How does a protein get a grip on a surface where oily side chains sit among small polar ones, bordered by positively charged loops? It has to cover the hydrophobic parts without stranding the charges and hydrogen-bonding groups beside them. That is the problem a 112-residue nanobody faces on this target, a nuclear transport factor 2 family protein from Neobacillus.

Target sequence: MEHLVIHERIHQLEAIDEIRKLIANYCHGVDKRDRETFLSIWHEEGVWVVPKHRTCSGKKEIESLFDSILASREEQHHHSTNSVIEVNGDYATAISDVVYTYTDRKGKSELLSASYRDEYTKKTGKWLLKRRELFYVNIKSPLF

Starting nanobody: EVQLVESGGGLVQAGGSLRLSCVASWINIEFFAMAWYRQPPGNERDWVATIDKSGTEYADSVKGRFTVSRDNAKNTLYLQMNSLEPEDTATYYCWDGFVNIWGQGTLVTVSS

The predicted pose of the binder on its target:
Amino acid sequence: MEHLVIHERIHQLEAIDEIRKLIANYCHGVDKRDRETFLSIWHEEGVWVVPKHRTCSGKKEIESLFDSILASREEQHHHSTNSVIEVNGDYATAISDVVYTYTDRKGKSELLSASYRDEYTKKTGKWLLKRRELFYVNIKSPLF
Amino acid sequence: EVQLVESGGGLVQAGGSLRLSCVASWINIEFFAMAWYRQPPGNERDWVATIDKSGTEYADSVKGRFTVSRDNAKNTLYLQMNSLEPEDTATYYCWDGFVNIWGQGTLVTVSS
Repeated sequence: MEHLVIHERIHQLEAIDEIRKLIANYCHGVDKRDRETFLSIWHEEGVWVVPKHRTCSGKKEIESLFDSILASREEQHHHSTNSVIEVNGDYATAISDVVYTYTDRKGKSELLSASYRDEYTKKTGKWLLKRRELFYVNIKSPLF
Repeated sequence: EVQLVESGGGLVQAGGSLRLSCVASWINIEFFAMAWYRQPPGNERDWVATIDKSGTEYADSVKGRFTVSRDNAKNTLYLQMNSLEPEDTATYYCWDGFVNIWGQGTLVTVSS
């Protein structure tokens, strides 16, 4: 009984650590133009949801969005923070905050503050990002 | 180089029509909310129309006269402008709402 409880706690901590690495690698993948790292975090049927924009479904559409972001930025930095991760067997959820800064190709700098609502799965043998939804976007843009 | 390039502007008489085009390079606009804005001479940039995943929206001043659409195969956003009025005179810009980039604009002049 007691060693089974300890074993389960270790698996929970390991899952949380693996998921934190996925959250970090999302940021490193985009910011450092590392396609392999960025794509490696996603489930094959991953879903990326951004308000007002068409949902990207599957790695091919997610890669197309990744390419569009990279083409439009000279430099960018994502800082994901305040992650609350809940692991339930082979599924997990997370809520994180993000501060995202970038400089466009014309040298204009922008800052965006937002949150992510995430779903993760281990059903393929490793933890992968199944769904990421951007919400609570702090945009003072007259263009939305 | 990532660009949005507007075209189709020009001089037109009141009551006439024009169709503006915005061709995107190096980004796929299919996924993105897109908008048209206009800047009348000596004034601020005003919102005209938006197309997003929920559909289209228009400023009251152009509703019923202007139609925004897109052709994903050509990676192009359109603005069909009918029943043009002198007050529609402006430089028209397209904007990608996700990547936050602007075109350089195309001038529309509506004469009396």

Nothing here is measured in a lab; all structures and binding outcomes are computational predictions. Numbering runs sequentially along each chain and follows no antibody scheme. Substitutions are always in the binder, whose recognition loops are CDR1, CDR2 and CDR3. Each mutant is built from, and compared with, the best design so far, called the working design.

In CDR1, I27 rests on the target's helical S68, and F32 on target L65 and S68. Does I27V+F32L tighten or loosen binding?

Prediction: Loosened greatly, with no reliable bound pose. Both side chains shrink, but their effects cannot be separated.

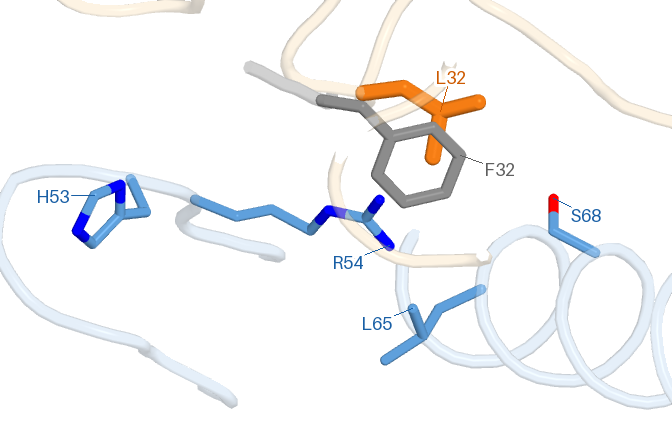
F32L near target H53, R54, L65 and S68, with the old side chain gray, the new one orange and target residues blue. Each close-up shows one of several predicted models, with close polar atoms joined by dashes; a bond that most other predictions lack is treated as absent in the text.

I27V+F31W pairs the same trim with a larger ring at F31, a CDR1 residue that lies against target R54, C56, E61 and S64. Might this mutant bind more poorly?

Prediction: Yes, far poorer binding is expected. Tryptophan may be too bulky, though the shared I27V is also a suspect.

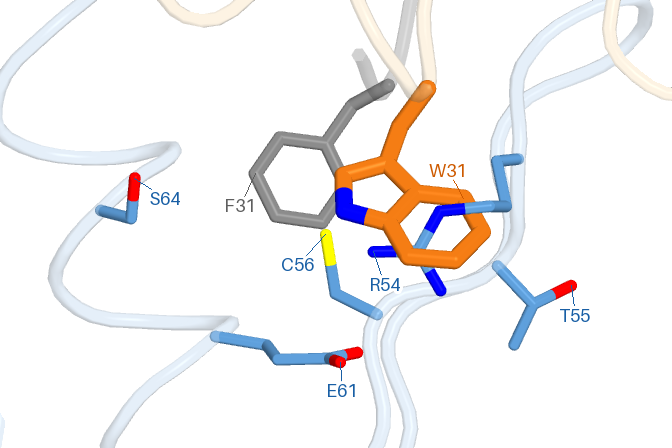
F31W overlaid on the earlier design's pose, near target R54, C56, E61 and S64.

E30 in CDR1 forms a salt bridge with target R54, while K53 in CDR2 lies along target K52, H53 and R54. Following E30G+K53L, how does binding compare?

Prediction: It is much worse. Glycine cannot make the salt bridge, and leucine probably suits this polar loop poorly.

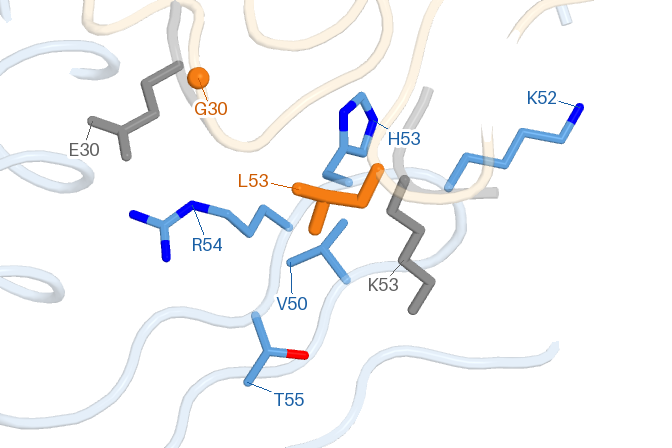
E30G+K53L overlaid on the earlier pose, beside target K52, H53 and R54.

F31L+G97I replaces the ring beside target R54 and C56 and enlarges a CDR3 glycine that grazes target H53 and F144. Where does its affinity stand?

Prediction: It falls far short of the working design. Lost ring packing or a crowded CDR3 could be responsible.

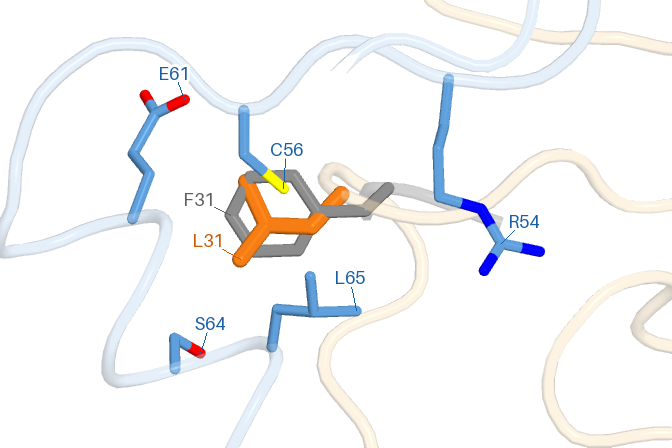
F31L among target R54, C56, E61, S64 and L65.

F31I+K53W+V99L replaces two neighbors of target R54, along with CDR3's V99, which touches target S72. Would one anticipate weaker binding?

Prediction: Yes, much weaker, and no convincing complex emerges. Branched isoleucine may be a poor stand-in for a flat ring, and tryptophan may crowd the target loop.

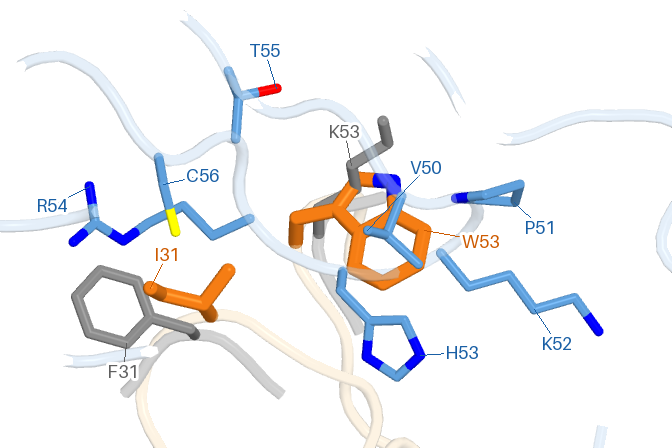
F31I and K53W overlaid on the earlier pose, along target K52, H53, R54 and C56.

CDR3's F98 nestles among target V50, H53, L65 and I69. I27F+G97V+F98L changes it, the adjacent glycine and the isoleucine on target S68. Is binding tightened or loosened?

Prediction: Sharply loosened, by the look of it. Leucine may underfill the hydrophobic patch, although added bulk at either other position could also hurt.

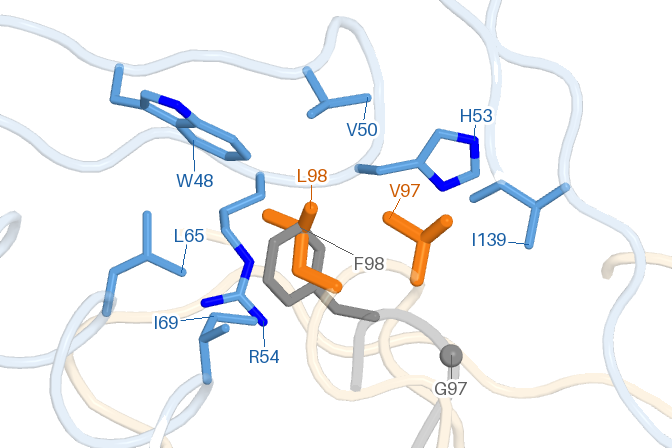
F98L and G97V with target V50, H53, L65 and I69.

CDR1's N28 makes a backbone hydrogen bond with target S68, which binder F32 also touches. Might N28H+F32Y bind more poorly?

Prediction: Yes, by a wide margin. Both replacements are larger, and there may be little room against the helix.

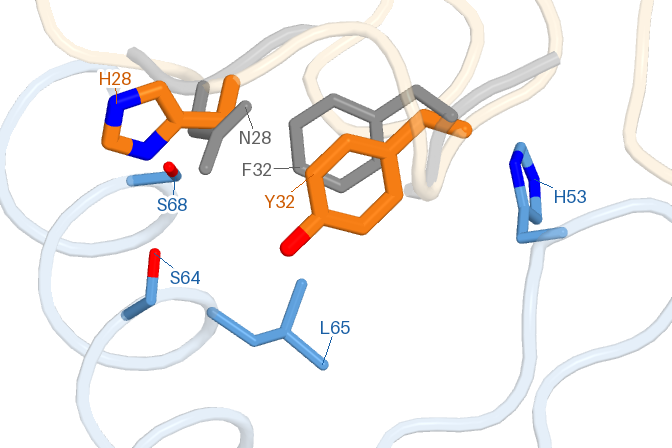
N28H+F32Y overlaid on the earlier pose, near target H53, S64, L65 and S68.

K53D+V99L+N100Q reverses a charge beside target K52 and R54, lengthens the valine on target S72, and extends CDR3's N100, which hydrogen-bonds to target Y102. How does binding compare?

Prediction: It improves, and this mutant becomes the working design. D53 keeps a backbone hydrogen bond to target K52, and its negative charge plausibly suits the basic loop. L99 adds contact with target I69 while retaining a backbone hydrogen bond to target R73. Q100 trades its hydrogen bond for packing against target I139. No single substitution can claim the gain.

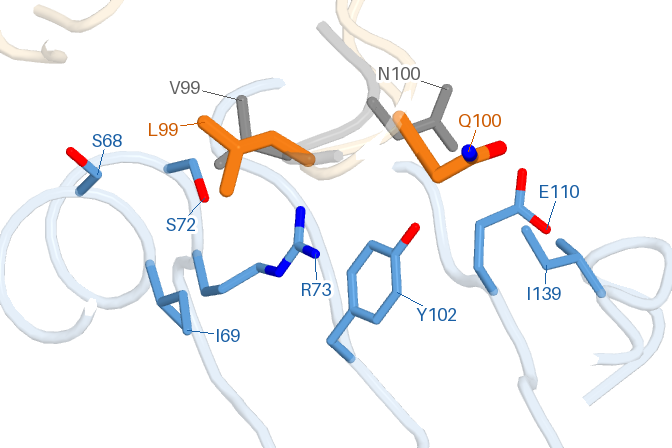
V99L and N100Q with target I69, S72, R73, Y102 and I139.

N28T+D53F+Q100D alters residues that meet the target at S68, the K52 loop and I139, respectively. Where does its affinity stand?

Prediction: Far below that of the working design. Like leucine and tryptophan before it, phenylalanine at binder position 53 sets an oily side chain against a charged loop, which may be part of the cost.

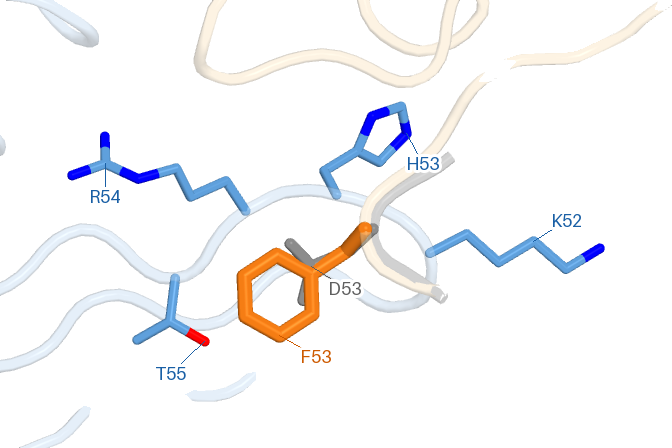
D53F beside target K52, H53, R54 and T55.

I27L+L99Y reshapes the side chain on target S68 and puts a ring where leucine meets target I69 and S72. Would one anticipate weaker binding?

Prediction: Yes, far weaker. Tyrosine may not fit against the helix, or binder position 27 may need isoleucine's particular shape.

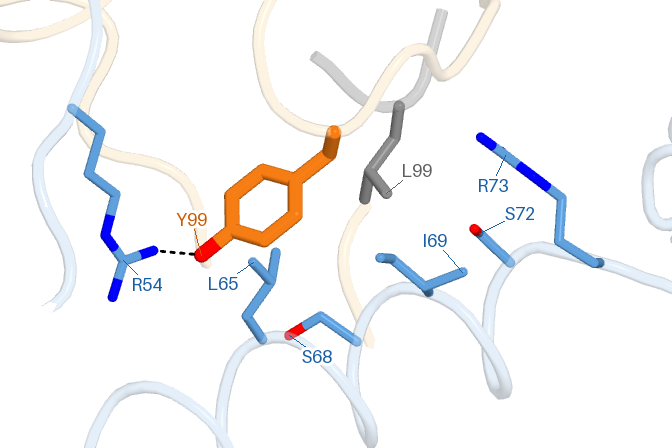
L99Y near target S68, I69, S72 and R73.

E30D+Q100N shortens the acid paired with target R54 and restores asparagine where glutamine touches target I139. Is binding tightened or loosened?

Prediction: Tightened, making this the new working design. D30 keeps the salt bridge and adds a backbone hydrogen bond with target R54, while N100 regains its bond to target Y102. Together these seem to outweigh the loss of binder N28's backbone bond to target S68.

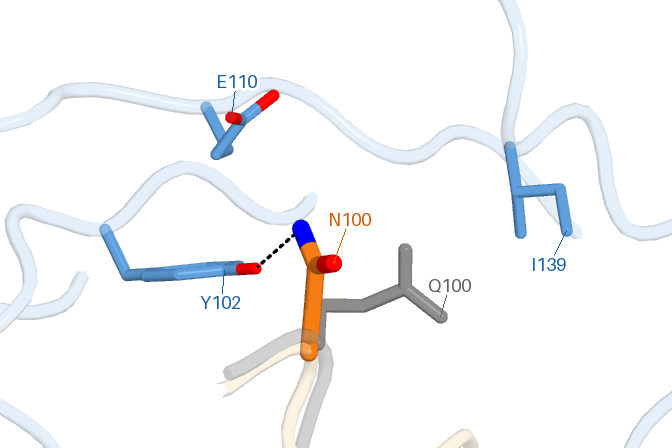
Q100N with target Y102, E110 and I139.

W26F+D52R+S54Y changes the rim of the interface. CDR1's W26 skims target A71, CDR2's D52 only just reaches target K52, and binder S54 has no consistent target contact. Might this mutant bind more poorly?

Prediction: Yes, much more poorly, with no dependable bound arrangement. Such faint contacts do not explain so large a drop. The new arginine might repel target K52, or the substitutions might reshape the binder's loops.

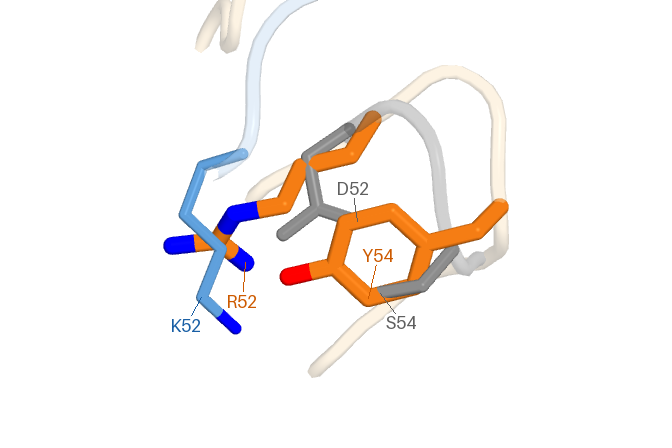
D52R and S54Y overlaid on the earlier pose, near target K52.

F32S+S54A removes the ring lying on target L65 and S68 and trims that same outlying CDR2 serine. How does binding compare?

Prediction: It is comparable, and the working design stays as it is. S32 only brushes target H53 and A54 finds no lasting partner, but binder N28 recovers its backbone bond to target S68, perhaps compensating. The ring looks dispensable here, so its loss alone may not explain the I27V+F32L result.

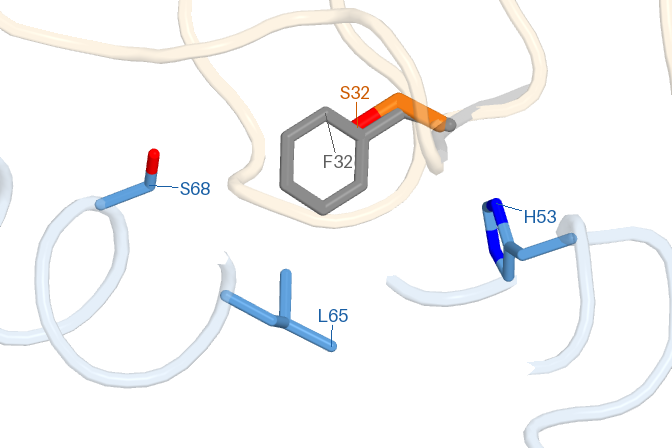
F32S with target H53, L65 and S68.

D30P+L99T+I101L replaces the acid paired with target R54, the leucine now lying across target S68, I69 and S72, and a CDR3 isoleucine that grazes target S72. Where does its affinity stand?

Prediction: It falls far short of the working design. Proline gives up the salt bridge and may distort CDR1, while small, polar threonine probably covers the target helix less well.

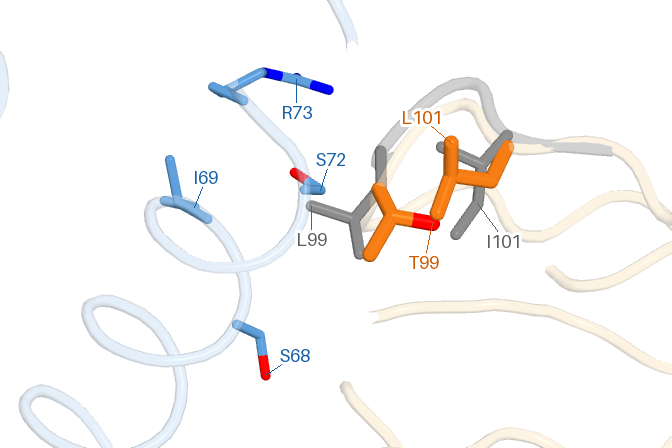
L99T and I101L overlaid on the earlier pose, near target S68, I69, S72 and R73.

I27Q+N28L makes the side chain on target S68 polar and puts a hydrocarbon in place of N28, which now hydrogen-bonds to target S64. Would one anticipate weaker binding?

Prediction: Yes, far weaker, and the model cannot place the binder reliably. Swapping the oily and polar characters of these neighbors may spoil both the packing and the hydrogen bond.

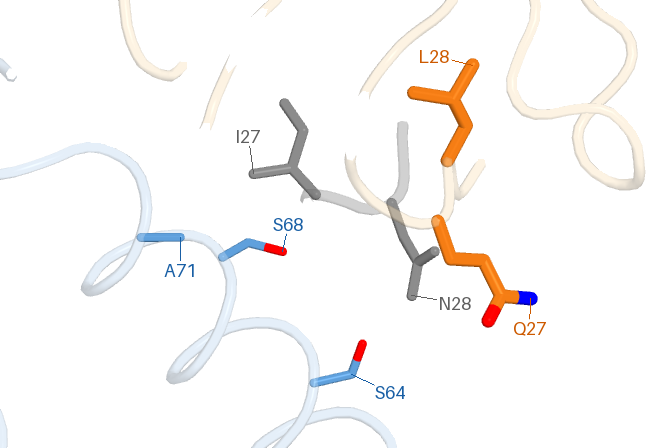
I27Q+N28L overlaid on the earlier pose, near target S64, S68 and A71.

The best design overall is the starting nanobody with E30D+K53D+V99L, position 100 having returned to asparagine. It is predicted to bind far better than the start, with moderate confidence in the modelled interface.

Final nanobody: EVQLVESGGGLVQAGGSLRLSCVASWINIDFFAMAWYRQPPGNERDWVATIDDSGTEYADSVKGRFTVSRDNAKNTLYLQMNSLEPEDTATYYCWDGFLNIWGQGTLVTVSS

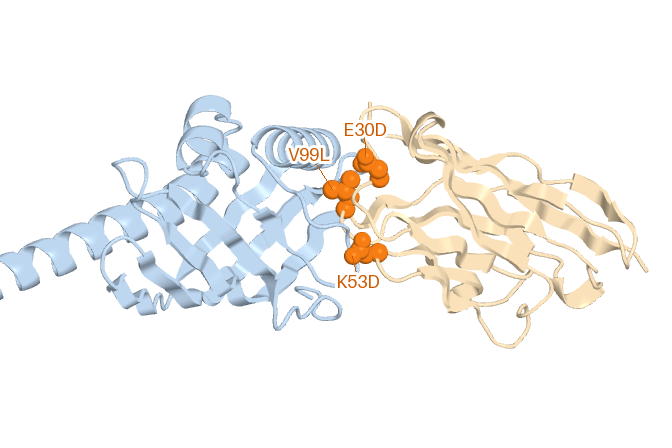
The whole final complex, with the target pale blue, the binder pale orange and the side chains of E30D+K53D+V99L as orange spheres.

So what does this target want from a binder? Along its basic loop, K52 to R54, the predictions favor short acidic side chains, with binder D30 forming a salt bridge and D53 sitting close by. On its hydrophobic surface they favor phenylalanine at binder positions 31 and 98 and leucine at 99, which reaches target I69. Binder I27 rests on the helix, while N28 and N100 supply hydrogen bonds to target S64 and Y102. Binder position 32 can apparently do without its ring, at least as serine alongside S54A.

The predictions disfavor mutants that remove the acid at binder position 30, put an oily residue at 53, enlarge G97, or replace I27, N28, F31 or F98. The same goes for those with tyrosine or threonine at 99, or arginine at 52. Every mutant changes several residues at once, so each warning is an inference, but the favored pattern is consistent: keep the close-fitting hydrophobic side chains and meet the target's positive loop with compact negative ones.